Researcher: The target is a DUF985 domain-containing protein from Spirochaetota: MNLKEYAKTFDLLPLEGEGGFFRRVHTFKDGSVIYYALDKEDFSHTHRLMTEEVWFHLDGSPVTIVLIDPEGNEEEHLLDKSNPILVVPGLWWQSARPKEGAALCATVMSPAWNEEEFTLAEEAFVNLHPKTRRLVQ

The starting binder is a nanobody, numbered sequentially along its chain: DVQLVESGGGLVQPGGSLRLSCAASESISKFSNMAWYRQGPGEQRELVAVIANSGRTAYADSVKGRFTISRDNAKNMVYLLMSNLRPEDTAVYYCNRDGGSPWGQGTQVTVSS

The predicted pose of the binder on its target:
């Protein structure tokens, strides 16, 4: 399925700033769950959250996720059917982009996602981190 | 461009306390997160603490329970209260809008007996 087909099937809306398409599935007392769809053109740009986020691969292309820890070290991960779950610690920077086509994921956060705690990286910051730059260029 | 000026550093004995201040040239309410970073001798600059507009805070493991970040949006100030200081806390401390630039000159904290 392509990104438009995922968005139609799962009733997804554009995610401003970060990129991709999402829909909030549920809000718990202490957390939230979303569908998240992305492709090579419309993907999760470099951002940081104050709380951990758990990614689940549901369908489609493998997704490359590059993380930057608080000391500036980069980690590259592959989210796919063989490795379907990745925990992104709070305060780590993250970027995600599918390798081949569109992908469908879910993410869980606890506490729930909060716009006032979301930070989008500036281009100058991204350019200091080779693996991240290579992914999001 | 926002200008950020750090102050309040100095020489302190182990176990002592210091309060760092960061004055911004424009409203910090425009920025979701404000942060303190530090850079020790020969080290990379590392995150120390973050405070969101929501007031929620997060800390590096090495400083949890000892440091407190706060912000005063009305005064365009960010603070770092440091207590129970250790020699390994010796560094130049920088205030920054998280994920942005430029960096200020920082304020030196030296913990030594």
């Amino acid at each position: 399925m392509n990104l438009k087909e995922y968005a139609k099937t799962f009733d997804l809306l554009p995610l401003e700033g970060e990129g991709g398409f999402f829909r909030r599935v549920h809000t718990f007392k202490d957390g939230s769950v979303i569908y998240y769809a992305l492709d090579k053109e419309d993907f999760s740009h470099t951002h940081r959250l104050m709380t951990e986020e758990v990614w689940f691969h549901l369908d489609g292309s493998p997704v490359t996720i590059v993380l930057i820890d608080p000391e500036g070290n980069e980690e590259e991960h592959l989210l796919d059917k063989s490795n379907p779950i990745l925990v992104v610690p709070g305060l780590w920077w993250q970027s995600a982009r599918p390798k081949e086509g569109a992908a469908l994921c879910a993410t869980v956060m606890s506490p729930a996602w909060n716009e006032e705690e979301f930070t989008l990286a500036e281009e100058a910051f991204v350019n200091l981190h080779p693996k991240t730059r290579r992914l999001v260029q | 461009d926002v200008q950020l000026v750090e102050s309040g550093g100095g020489l302190v004995q182990p176990g002592g306390s210091l309060r760092l201040s960061c004055a911004a040239s424009e409203s910090i309410s425009k920025f979701s997160n404000m942060a303190w970073y530090r850079q020790g001798p020969g080290e990379q600059r590392e995150l120390v603490a973050v405070i969101a507009n929501s007031g929620r805070t997060a800390y590096a493991d090495s400083v949890k329970g000892r440091f407190t970040i706060s912000r005063d949006n009305a005064k365009n100030m960010v603070y770092l209260l440091m207590s129970n200081l250790r020699p390994e806390d010796t560094a130049v401390y920088y205030c920054n809008r998280d994920g942005g630039s430029p960096w200020g000159q920082g304020t030196q904290v030296t913990v030594s007996s």

Where does it sit?

Modeller: Mostly on target loops, which offer charged R48 and E122, an acidic stretch around E117, and nonpolar M50, P70 and L91. W93 lies on a strand and F125 on a helix. All structures and binding changes here are computed predictions, unconfirmed by measurement.

Researcher: The first round is N33L, in the binder's CDR1, where asparagine hydrogen-bonds to target T119. What happens?

Modeller: Predicted affinity rises, and this becomes the running best. Leucine lies against target M50 and E117, while binder S32 gains hydrogen bonds to the target backbone. Nonpolar contact and those new bonds probably outweigh the bonds lost.

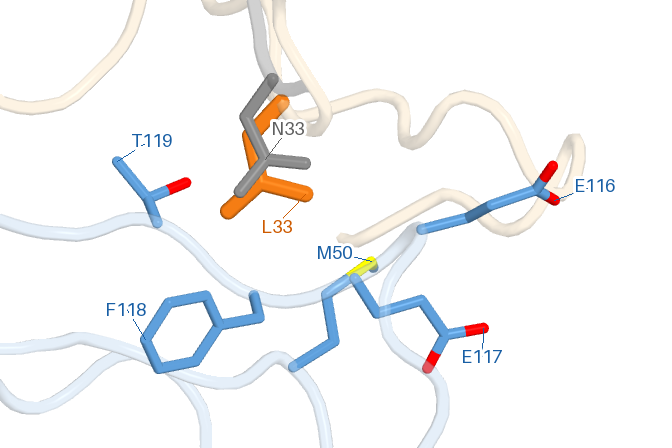
N33L, with the old side chain gray, the new one orange, and target residues including M50, E117 and T119 blue. Each close-up shows one of several predicted models, with close polar atoms joined by dashes; the text counts only contacts that most of the models share.

Researcher: What about G99L in CDR3? The glycine makes a backbone hydrogen bond with target E122.

Modeller: It ranks worse and is dropped. Leucine reaches target F125, but the E122 bond disappears, as does one from binder Y37 to target R48. In this setting, the new contact seems insufficient compensation.

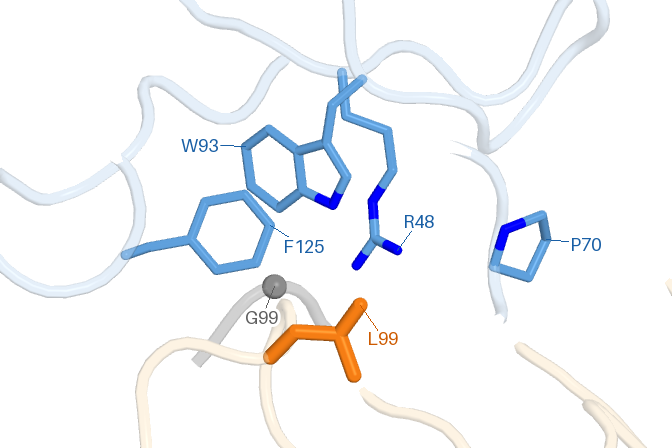
G99L near target R48, W93 and F125, with the old binder overlaid on the new pose.

Researcher: Next come S32V, L33I and S101A together. S32 bonds to the backbone of target E115 and F118, L33 touches M50 and E117, and S101 bonds through its backbone to E122.

Modeller: The trio is predicted to destabilize the complex, so the running best stays. I33 and A101 keep their predecessors' contacts, but V32 only touches target E116. Losing serine's hydroxyl is a plausible cause, though it is not isolated.

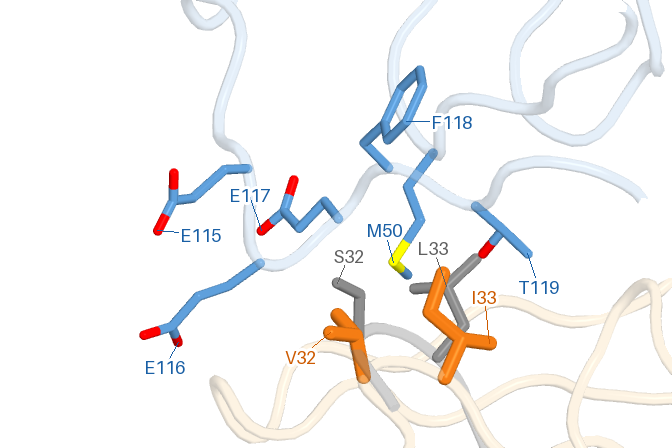
S32V and L33I near target M50, E115, E117 and F118.

Researcher: And A58N in CDR2, with G99L and G100S? A58 grazes target M50 and L91, G99 has its E122 bond, and G100 just brushes E122.

Modeller: Predicted affinity rises sharply, and all three enter the running best. N58 meets target L91, L99 lies against R48 and L91, and S100 against W93 and F125. Binder S32 now bonds to target R48 and T119, and L33 shifts toward R48. Since G99L alone ranks worse, leucine's fit probably depends on its companions, but no single substitution can take the credit.

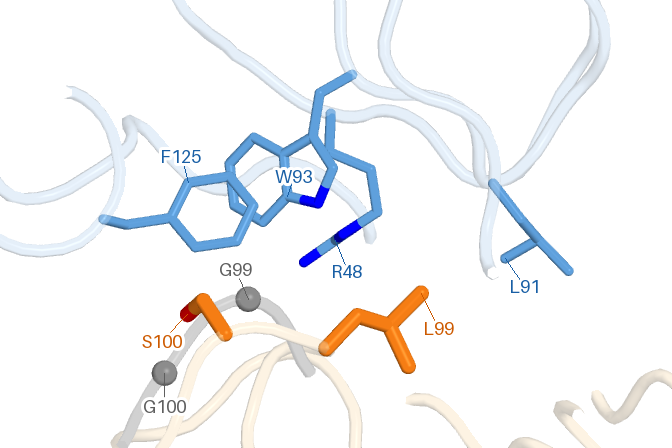
G99L and G100S near target R48, L91, W93 and F125, with the old binder overlaid on the new pose.

Researcher: Now S54H, L99V and S100N. S54, in CDR2, hydrogen-bonds to target E117, while the other two have the contacts you just described.

Modeller: That ranks far worse and is discarded. H54 keeps the E117 bond, V99 moves to target W93 and F125, and N100 bonds to the L120 backbone. Binder S32 loses its bonds to target R48 and T119. The rearrangement around R48 may be costly, but the three effects cannot be separated.

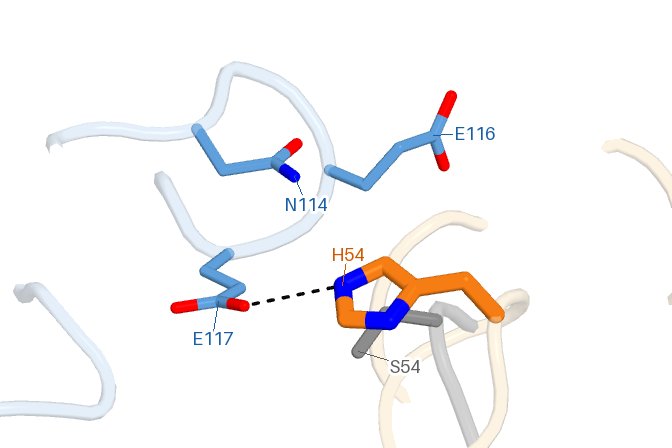
S54H beside target N114, E116 and E117.

Researcher: What does S100Q do alone? The serine rests against target W93 and F125.

Modeller: It is predicted to stabilize the complex and joins the running best. Glutamine keeps both aromatic contacts, adds target A121 and E122, and hydrogen-bonds to the backbone of L120 and E122. Its length likely lets it lie along the rings while its polar tip reaches the backbone.

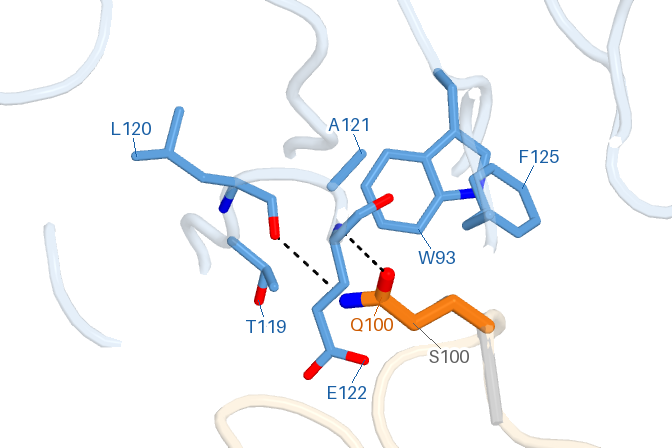
S100Q among target W93, L120, A121, E122 and F125.

Researcher: Then S54I, replacing the serine that bonds to target E117?

Modeller: Predicted affinity falls steeply, so serine stays. Isoleucine touches target E116 and E117 without a hydrogen bond, and binder S32 and R56 lose their bonds to target R48 and T51, respectively. A branched hydrocarbon probably suits this acidic patch poorly.

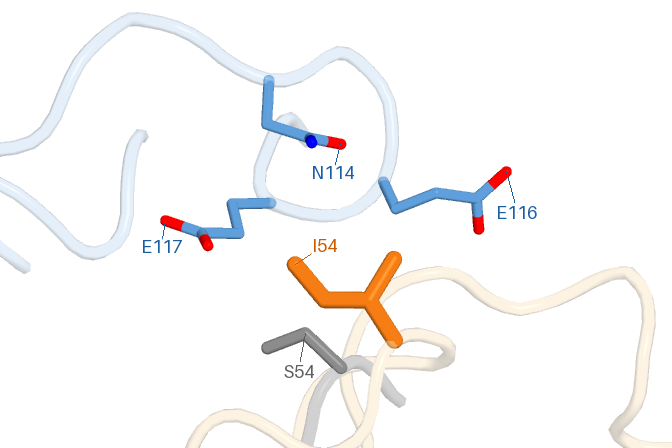
S54I next to target N114, E116 and E117.

Researcher: Another round combines L33Y, L99G and Q100S. L33 touches target R48, L99 touches R48, L91 and W93, and Q100 has its aromatic contacts and backbone bonds.

Modeller: The combination ranks far worse and is set aside. No reliable binding arrangement emerges, so contacts cannot explain it. Q100S undoes an earlier gain, and glycine's flexibility or tyrosine's bulk might add to the cost.

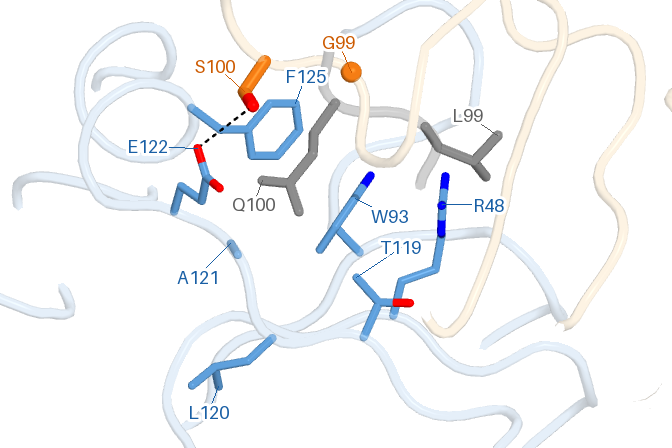
Q100S and L99G with target R48, W93, L120, E122 and F125.

Researcher: How about D98S in CDR3? The aspartate forms a salt bridge with target R48 and touches T119.

Modeller: It is predicted to destabilize the complex severely, and D98 is retained. The binder's placement becomes uncertain. Neutral serine cannot form a salt bridge, which suggests that this charge pair anchors the loop.

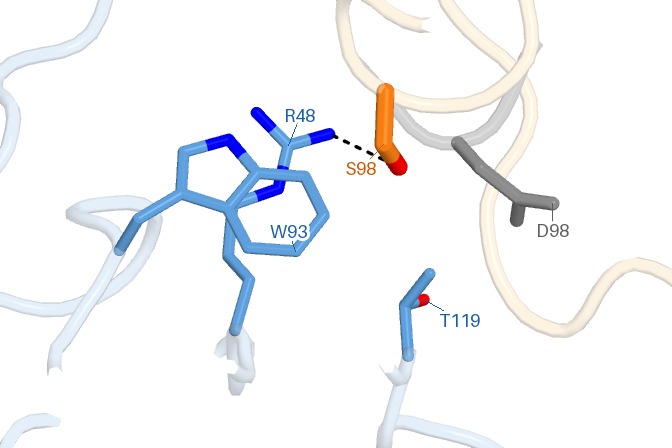
D98S near target R48, W93 and T119.

Researcher: And L99M, where leucine sits against target R48, L91 and W93?

Modeller: Predicted affinity falls, leaving leucine in place. Methionine contacts target P70 and F125 instead. Binder S32 loses its bonds to target R48 and T119, and Q100 its bond to L120. Shape apparently matters here as well as hydrophobicity.

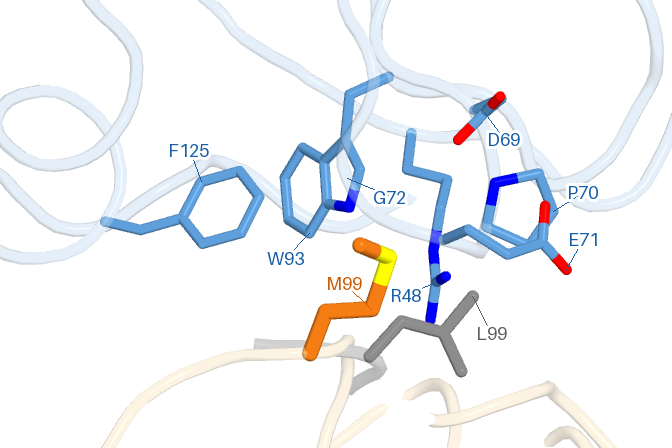
L99M with target R48, P70, W93 and F125.

Researcher: What of S54Y? Again, the serine's partner is target E117.

Modeller: This ranks far worse, with no dependable pose, and is not kept. Tyrosine has a hydroxyl too, but carries it on a large ring. Taken with isoleucine, that suggests the position needs to be both small and polar.

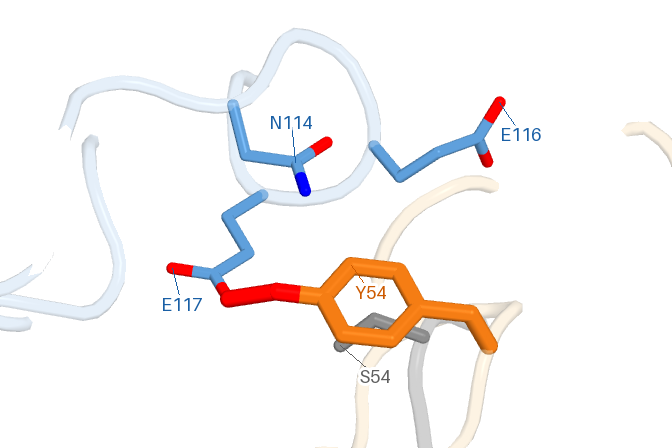
S54Y alongside target N114, E116 and E117.

Researcher: Next is R56N in CDR2. Arginine makes a salt bridge with target E117, hydrogen-bonds to T51, and touches M50 and P111.

Modeller: A large fall in predicted affinity leaves the running best unchanged. Asparagine still touches target M50 and hydrogen-bonds to E117, but loses the salt bridge, T51 and P111. Arginine's charge and reach probably both count.

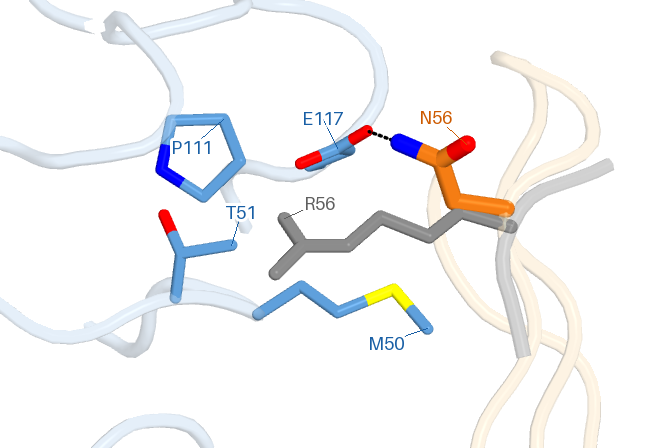
R56N amid target M50, T51, P111 and E117.

Researcher: And A52Y, also in CDR2? Alanine only skims target M50, E116 and E117.

Modeller: It is predicted to destabilize the complex greatly, so alanine remains. The binder adopts a different pose, with tyrosine against target E71 and G72 and bonded to H129. The original arrangement may have no room for a ring.

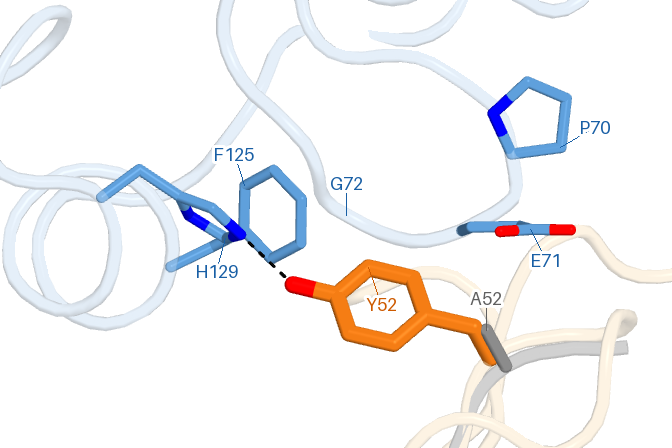
A52Y near target E71, G72 and H129, with the old binder overlaid on the new pose.

Researcher: What about S32Q, V50L and R56A? S32 bonds to target R48 and T119, V50 in CDR2 touches L91, and R56 has its E117 salt bridge and surrounding contacts.

Modeller: The set ranks far worse and is dropped. L50 adds target W113, but Q32 only touches E117, A56 has no lasting partner, and binder S54 lets go of E117. Losing arginine could explain much of this, judging by R56N, though the others may contribute.

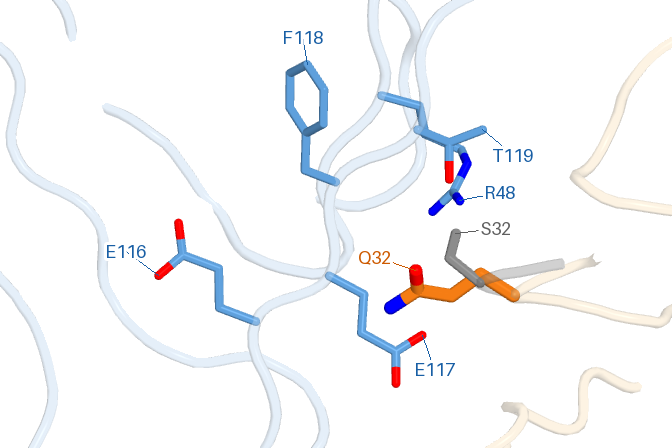
S32Q near target R48, E117 and T119.

Researcher: And S32D, V50R and S54I? Those residues engage target R48 and T119, L91, and E117, respectively.

Modeller: Predicted affinity falls a long way, and none is kept. There is no trustworthy pose to interpret. S54I is already unfavorable alone, while placing aspartate near acidic E117 and arginine beside nonpolar L91 might compound it.

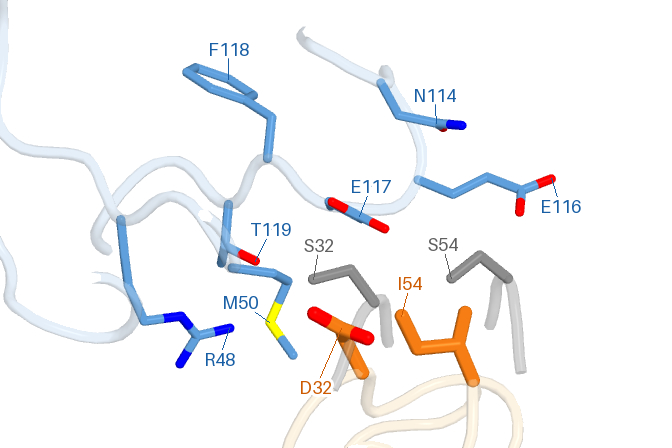
S32D and S54I with target R48, E116, E117 and T119.

Researcher: Which design is best overall?

Modeller: The one carrying N33L, A58N, G99L and G100Q, the last reached by way of serine. It ranks far better than the start, and its interface is predicted with confidence: DVQLVESGGGLVQPGGSLRLSCAASESISKFSLMAWYRQGPGEQRELVAVIANSGRTNYADSVKGRFTISRDNAKNMVYLLMSNLRPEDTAVYYCNRDLQSPWGQGTQVTVSS

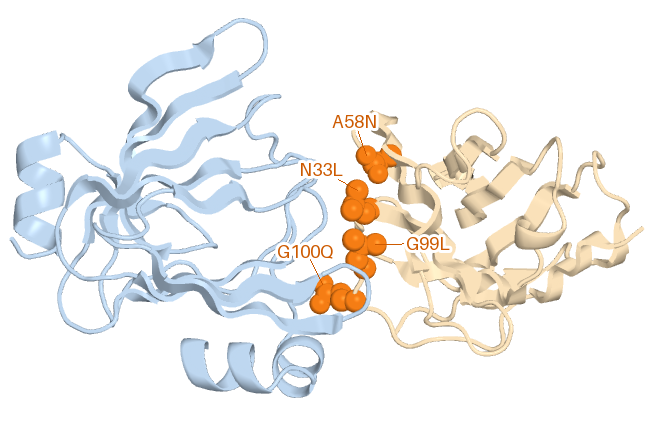
The final complex, with the target pale blue, the binder pale orange, and side chains that differ from the start as orange spheres.

Researcher: So what does this target want from a binder?

Modeller: The predictions favor complementary charges, with binder D98 facing target R48 and binder R56 facing E117. Binder R97 also pairs with target E122, though it is never varied. They favor small hydroxyl-bearing residues at binder positions 32 and 54, with the evidence at 32 coming only from combinations.

Leucine is preferred at binder position 33, and at 99 when accompanied by N58 and a substitution at 100. Glutamine suits 100, where it lies along target W93 and F125 and bonds to the backbone. Binder L47, V50 and N58 cover target P70 and L91. The predictions argue against neutralizing binder D98 or R56, adding bulk at 52 or 54, and treating nonpolar side chains at 99 as interchangeable.